# An antibody Fv against LsrG, one side chain at a time

The surface this antibody Fv covers on LsrG, a bacterial protein that degrades autoinducer 2, lies near the target's C-terminus. It runs along a helical stretch with exposed hydrophobic and polar side chains, then through a loop into the start of a strand.

The target sequence is: MFGILFRIEAQPGKYQELVDFMKWDGKVCRDQEPGTLRFEFYRDPKDENALYVYEAYRDTQAFEAHKNNAPFQRWISGLQAELGTNLKILFRGEAAWSPED

The starting Fv is: VH: DVQLQESGPSLVKPSQTLSLTCSVTGDSISSDYWSWIRKFPGNRLEYMGYVSSDGSTYYNPSLKSRISITRDTSKNQYYLDLNSVTTEDTATYYCANRALDYWGQGTLVTVSA VL: DIVLTQSPATLSVTPGNSVSLSCRASQSIEFFLHWYQQKSHESPRLLIKAAEIRVSGIPSRFSGSGSGTDFTLSINSVETEDFGMYFCQQAFQLPFTFGGGTKLEIK

Folding the sequences together gives this model.
Amino acid sequence: MFGILFRIEAQPGKYQELVDFMKWDGKVCRDQEPGTLRFEFYRDPKDENALYVYEAYRDTQAFEAHKNNAPFQRWISGLQAELGTNLKILFRGEAAWSPED
Amino acid sequence: DVQLQESGPSLVKPSQTLSLTCSVTGDSISSDYWSWIRKFPGNRLEYMGYVSSDGSTYYNPSLKSRISITRDTSKNQYYLDLNSVTTEDTATYYCANRALDYWGQGTLVTVSA
Amino acid sequence: DIVLTQSPATLSVTPGNSVSLSCRASQSIEFFLHWYQQKSHESPRLLIKAAEIRVSGIPSRFSGSGSGTDFTLSINSVETEDFGMYFCQQAFQLPFTFGGGTKLEIK
């Protein structure tokens, strides 16, 4: 099990579209990706235009499955930079402990 | 099965506006983002900008206020206008979808007196 | 703007040998790097997306690796149809930018 936490700011006028993308990605994870254990995003309390996004995967095979789905494919092809700016990965690492396993 | 085809003049005089059309078949232009890219002599590629699915645009700051990208969803076409061209705007112009995995054939535009 | 530096500028190779092409970014672009092939009088053709994902229909002799700032396109056992220009492109930050290219030519 490993997790990824990143922060991203919305491009001008793109906040709602960025939120809608994250909801779509989260719904695909819930409905189609049993190995994606968490997909959640949070408002930045210090910046109403920014989000924190947390993802957790059972293993690398689960992350490969996520990469094959439409939200990820759109994200990497350009949508990340079209909707967001200043993407910063805050951590990527293995779980030290999880209550769900 | 998306296909893109550029059309427009091959020769434009300095200080004029370069105007190109991209005709899209196999998909609706209202469902994606659509880009213009150009390739200069010497193989340098430049991303020029896009028009989004809702009609909003992005322009490369290197082109400042010289560039305009528009669309006509009823014709399934989108357009490039580049104002006040110089000989340095001589390039092969490509249209492409957002993912840059479907490209037109490219059209060479020469800017010359 | 994020600068992508490709090396070498020209790579001469005998068919059957393996080669590696380098792309270096001026800042971290995570894995948002794509590789294109362009032959004379053709449009660019996407080979690899997100540093390592081979596009459907691209021969398995093509592979990509790297993350952050240093990326590699590998061609195992080059074939005569592989000669042409190769470009890297970042999709991390607008404006998207391309490398200067590597020309792969017959030795």

Numbering is sequential along each chain and follows no antibody convention. All the structures and binding effects here are computed predictions, not laboratory measurements.

At the start, the light chain surrounds target Ile76 and reaches along to Gln80, Ala81 and Leu87, while the heavy chain gathers around target Glu82. Each round makes a change in the running best, initially this starting design.

## Round 1: light Lys49→Tyr

The predicted outcome of light Lys49→Tyr is no real change in binding. This framework lysine hydrogen-bonds to target Gln73 and packs against Ile76. Tyrosine keeps the hydrogen bond but rests on Gln73 instead, while light His34 picks up packing on Ile76. It looks like an even trade, and the lysine stays.

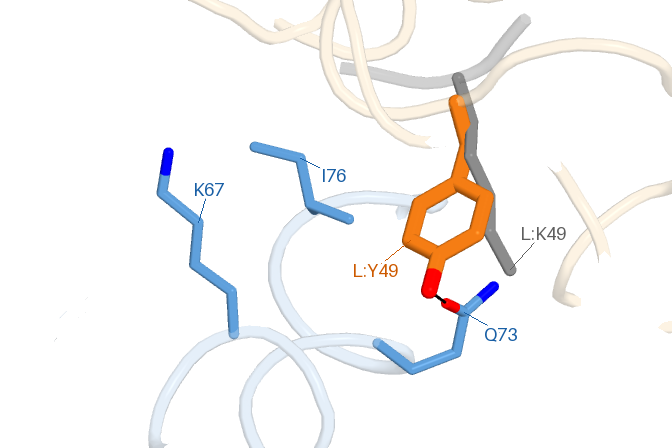
Light Lys49→Tyr beside target Lys67, Gln73 and Ile76, with the old side chain gray, the new one orange and target residues blue. Each close-up shows one of several predicted models, with close polar atoms joined by dashes; the text counts only contacts that most of the models share.

## Round 2: light Phe96→Leu

As a variant of the running best, light Phe96→Leu is predicted to be a weaker binder. The CDR-L3 ring lies against target Gly78 and Ala81, whereas leucine only grazes Ala81. Glycine and alanine offer so little side chain that the binder probably has to supply the bulk here. Phe96 stays.

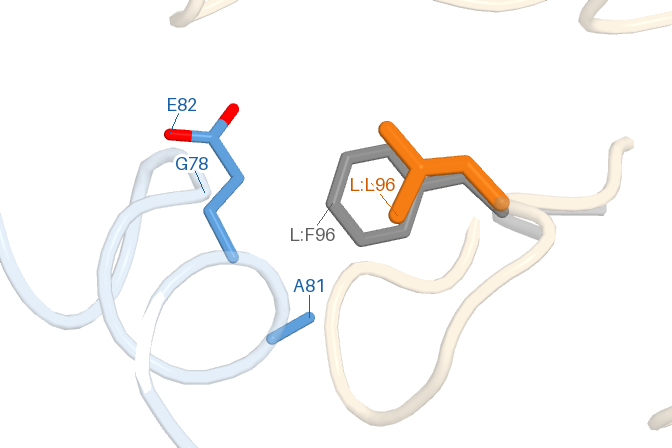
Light Phe96→Leu with target Gly78, Ala81 and Glu82.

## Round 3: light Phe92→Leu

Modelled binding strength for light Phe92→Leu is lower than for the running best. Both residues, in CDR-L3, hydrogen-bond through their backbone to target Gln80 and pack against Leu87, so the contacts alone don't explain the loss. A flat ring may cover Leu87 better than a branched chain does. The change is dropped.

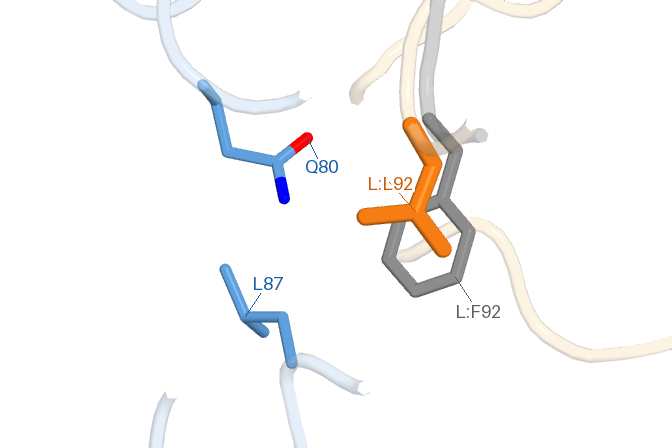
Light Phe92→Leu near target Gln80 and Leu87.

## Round 4: light Leu94→Ile

Predicted affinity for light Leu94→Ile stays about the same. Either isomer at this CDR-L3 position sits against target Ala81, so that small hydrophobic contact seems indifferent to where the side chain branches. Leucine is retained.

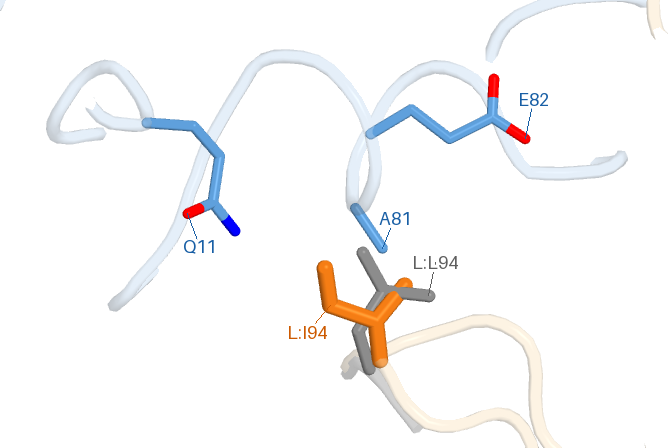
Light Leu94→Ile with target Gln11, Ala81 and Glu82.

## Round 5: heavy Asp54→Ser

Heavy Asp54→Ser, in CDR-H2, has an essentially neutral influence on computed binding. The aspartate sits near target Glu17, another negative charge, and serine removes that pairing without forming a lasting contact of its own. Presumably the repulsion is mild, as it often is where water can screen it. The running best is unchanged.

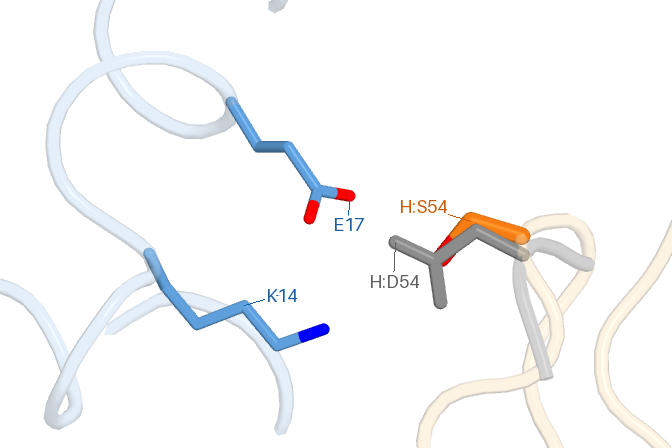
Heavy Asp54→Ser near target Lys14 and Glu17.

## Round 6: light Phe92→Asn

Light Phe92→Asn results in a predicted loss of binding. The backbone hydrogen bond to target Gln80 survives, but the packing on Leu87 goes, and a new contact between heavy Arg98 and target Leu79 does not make up for it. A short polar amide is probably a poor cover for leucine. Phenylalanine remains.

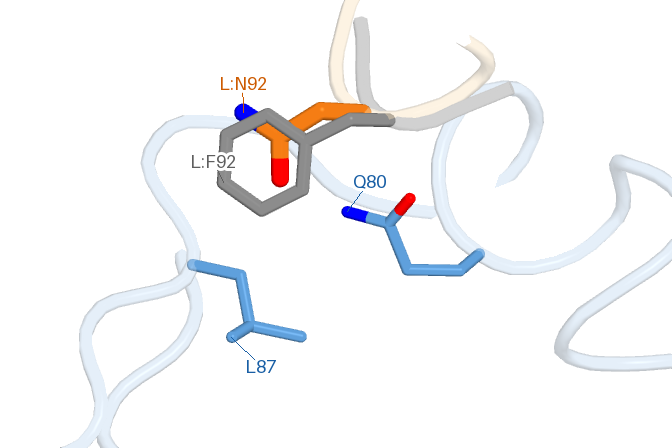
Light Phe92→Asn beside target Gln80 and Leu87.

## Round 7: light Ala50→His

Light Ala50→His is predicted to be a far weaker binder than the running best. The CDR-L2 alanine packs directly against target Ile76, and with histidine the complex has no reliable modelled arrangement. There are thus no new contacts to inspect, but a likely reading is that the ring cannot fit where the methyl group does. Alanine is kept.

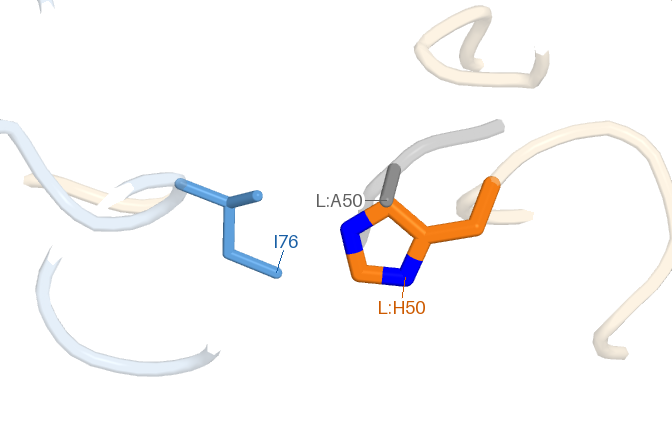
Light Ala50→His next to target Ile76.

## Round 8: light Phe92→Asp

Computed binding strength for light Phe92→Asp is far below that of the running best. Where phenylalanine packs on target Leu87 and holds its backbone to Gln80, the aspartate variant cannot be placed on the target with confidence. Since the similarly sized asparagine costs less, a negative charge beside this hydrophobic spot is the probable extra penalty. The change is discarded.

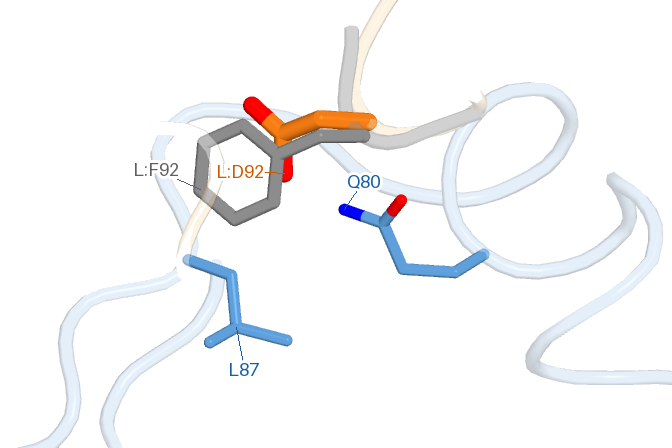
Light Phe92→Asp with target Gln80 and Leu87.

## Round 9: heavy Arg98→Phe

Predicted affinity for heavy Arg98→Phe goes up. The CDR-H3 arginine packs against target Glu82 and forms a salt bridge with it, but also lies close to the positive Arg74. Phenylalanine gives up all of this and settles against Gly78 and Leu79.

Elsewhere, heavy Tyr33 gains a hydrogen bond to target Glu82, light Phe31 reaches target Ile89, and light Glu52 is no longer close to the like-charged target Glu64. The salt bridge seems dispensable when hydrophobic packing replaces it and Glu82 finds another polar partner. This variant becomes the running best.

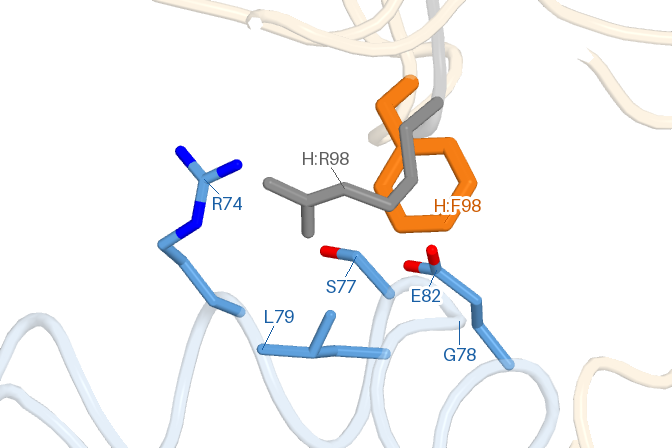
Heavy Arg98→Phe among target Arg74, Ser77, Gly78, Leu79 and Glu82.

## Round 10: light Ala50→Leu

Light Ala50→Leu strongly disfavors binding in the prediction. Alanine's snug contact with target Ile76 gives way to a complex with no trustworthy placement. Leucine is hydrophobic and should suit isoleucine chemically, so its sharing histidine's fate points to size as the problem. Ala50 stays.

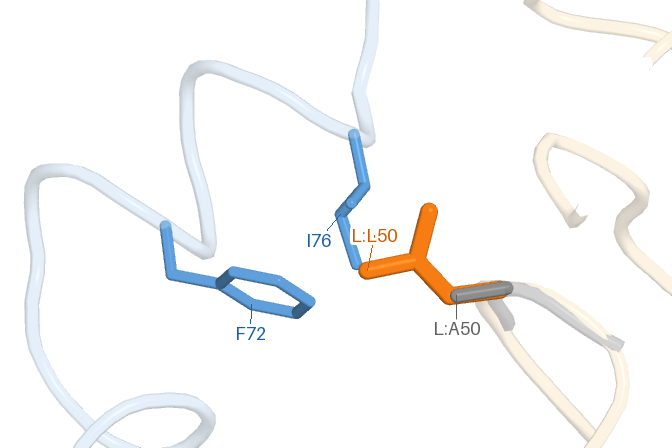
Light Ala50→Leu, with the variant laid onto the earlier design's pose, beside target Phe72 and Ile76.

## Round 11: light Phe96→Ser

The computed outcome of light Phe96→Ser is a loss of binding. Serine makes no persistent contact with the target, leaving Gly78 and Ala81 without the ring that covered them. Heavy Tyr50 gains a hydrogen bond to target Glu82, evidently too little to compensate. As with leucine, the smaller side chain seems to underfill the space, and Phe96 is retained.

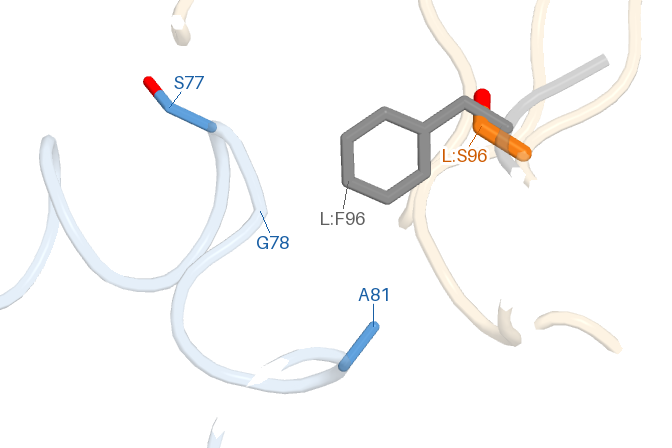
Light Phe96→Ser with target Ser77, Gly78 and Ala81.

## Round 12: light Phe32→Leu

Against the running best, light Phe32→Leu is expected to bind much more weakly. This CDR-L1 ring spans target Trp75, Ile76, Gln80 and Leu87, while leucine holds only Ile76 and Gln80. Light Phe31 also loses target Ile89, and light Phe92 loses Leu87. The ring appears both to bridge the helix and the following loop and to keep its neighbors seated, so hydrophobicity alone is no substitute. Phe32 stays.

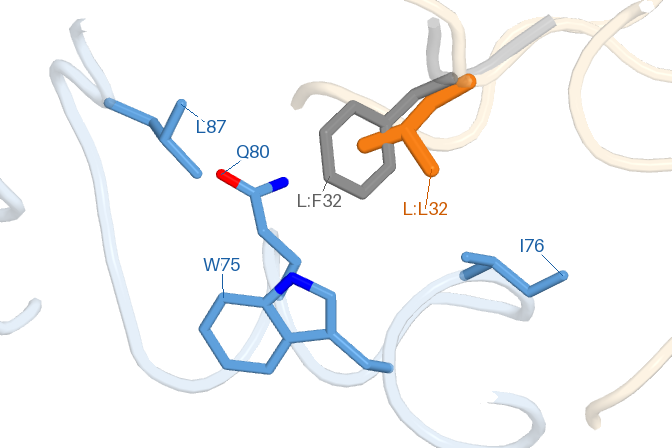
Light Phe32→Leu among target Trp75, Ile76, Gln80 and Leu87.

## Round 13: light Leu94→Pro

Binding strength for light Leu94→Pro is predicted to be lower than for the running best. Proline still packs on target Ala81, but contacts shift elsewhere. Heavy Tyr33 loses its hydrogen bond to target Glu82 as heavy Tyr50 gains one, the heavy Ser31 backbone bonds to target Arg74, and light His34 packs on target Ile76.

These exchanges offer no clear cause. Given that isoleucine is tolerated, proline's constraint on the CDR-L3 backbone is a plausible one. Leucine remains.

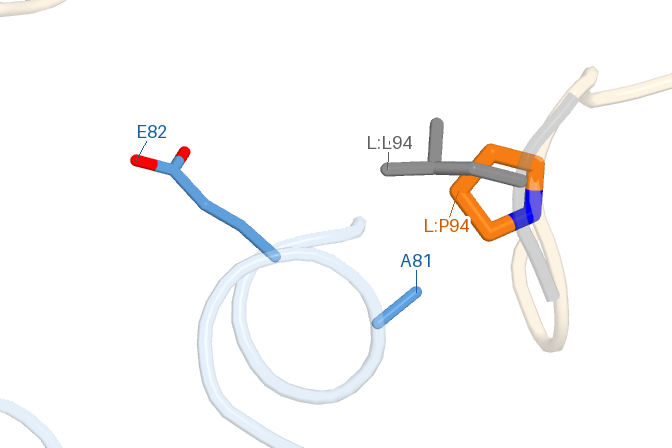
Light Leu94→Pro near target Ala81 and Glu82.

## Round 14: heavy Tyr33→His

Predicted affinity rises with heavy Tyr33→His. The CDR-H1 tyrosine both packs against target Glu82 and hydrogen-bonds to it, and in this model histidine keeps just the hydrogen bond. The contacts don't account for the gain, although a compact, polar imidazole may suit the carboxylate better. His33 joins heavy Phe98 in the running best.

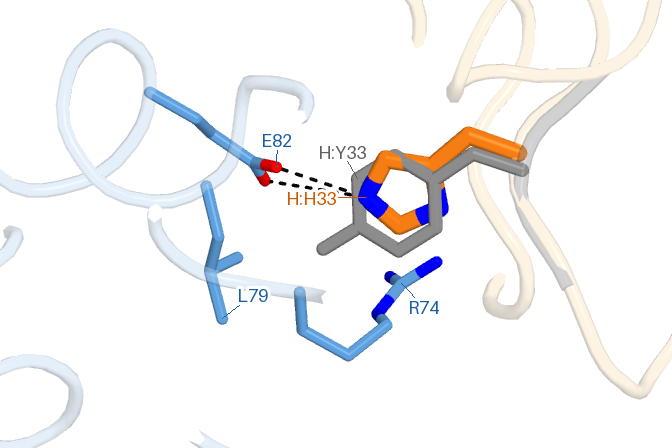
Heavy Tyr33→His with target Arg74, Leu79 and Glu82.

## Round 15: light Ile53→Met

Light Ile53→Met, in CDR-L2, has no real influence on modelled binding. Both side chains lie against target Lys67, presumably along its aliphatic stem, and the more flexible methionine finds nothing further to hold. Isoleucine is kept.

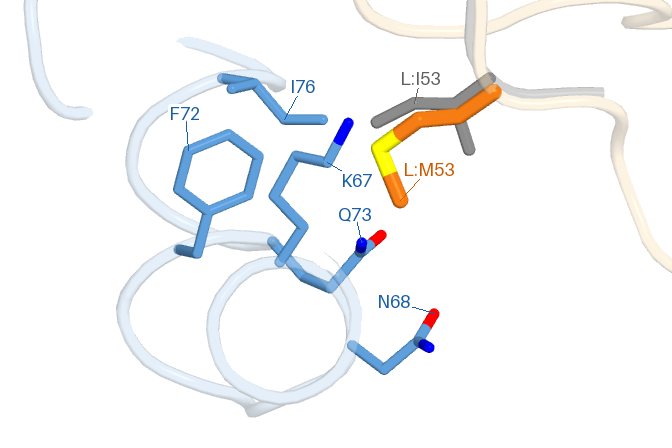
Light Ile53→Met with target Lys67, Asn68, Phe72, Gln73 and Ile76.

## Round 16: light Phe92→Tyr

The predicted outcome of light Phe92→Tyr is a gain in binding. In the running best, phenylalanine simply packs against target Leu87. Tyrosine keeps that packing, restores the bond from its own backbone to Gln80, and adds a hydrogen bond to the backbone of Leu87, presumably through its hydroxyl.

This fits the losses with leucine, asparagine and aspartate: the position seems to need an aromatic ring, and to reward a polar group added at its tip. The change is carried forward.

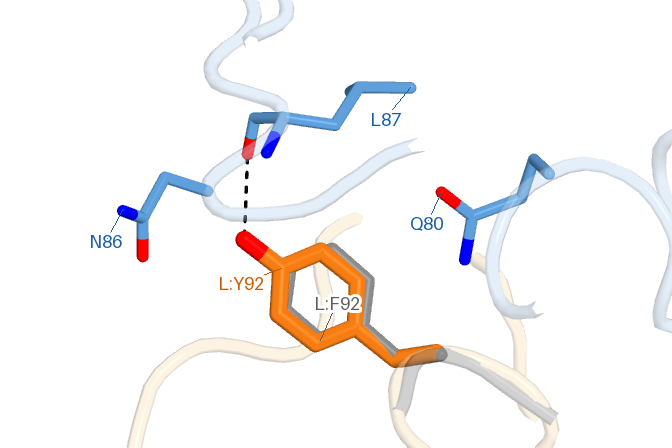
Light Phe92→Tyr beside target Gln80, Asn86 and Leu87.

## The final design

The best design overall combines heavy Tyr33→His/Arg98→Phe with light Phe92→Tyr. It is predicted to bind far better than the start, with a confidently modelled interface.

Its sequence is: VH: DVQLQESGPSLVKPSQTLSLTCSVTGDSISSDHWSWIRKFPGNRLEYMGYVSSDGSTYYNPSLKSRISITRDTSKNQYYLDLNSVTTEDTATYYCANFALDYWGQGTLVTVSA VL: DIVLTQSPATLSVTPGNSVSLSCRASQSIEFFLHWYQQKSHESPRLLIKAAEIRVSGIPSRFSGSGSGTDFTLSINSVETEDFGMYFCQQAYQLPFTFGGGTKLEIK

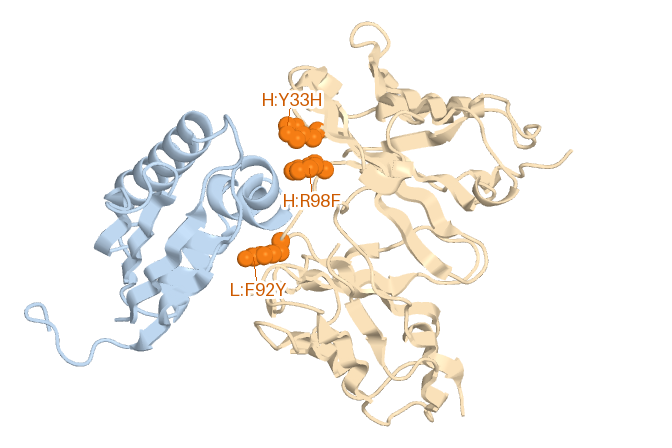
The whole final complex, with the target pale blue, the binder pale orange and the side chains that differ from the start as orange spheres.

## What this target wants from a binder

The predictions favor aromatic cover across the helix and the loop beyond it. That means phenylalanine at light 32, spanning target Trp75, Ile76, Gln80 and Leu87, phenylalanine at light 96 over Gly78 and Ala81, and tyrosine at light 92 to pack on Leu87 and bond to its backbone. Target Ile76 is best met by a small residue at light 50, where alanine fits. Light Phe31 and His34 also contact Ile76, though neither is varied here.

On the heavy chain, the predictions favor phenylalanine at 98 against target Gly78, even at the cost of a salt bridge, and histidine at 33 as a hydrogen-bond partner for target Glu82. There is some latitude at light 49, 53 and 94 and heavy 54, where tyrosine, methionine, isoleucine and serine respectively make little computed difference.

The changes to avoid, on these predictions, are bulk at light 50, proline at light 94, and smaller non-aromatic residues at light 32, 92 or 96, with leucine at 32 and a negative charge at 92 especially costly.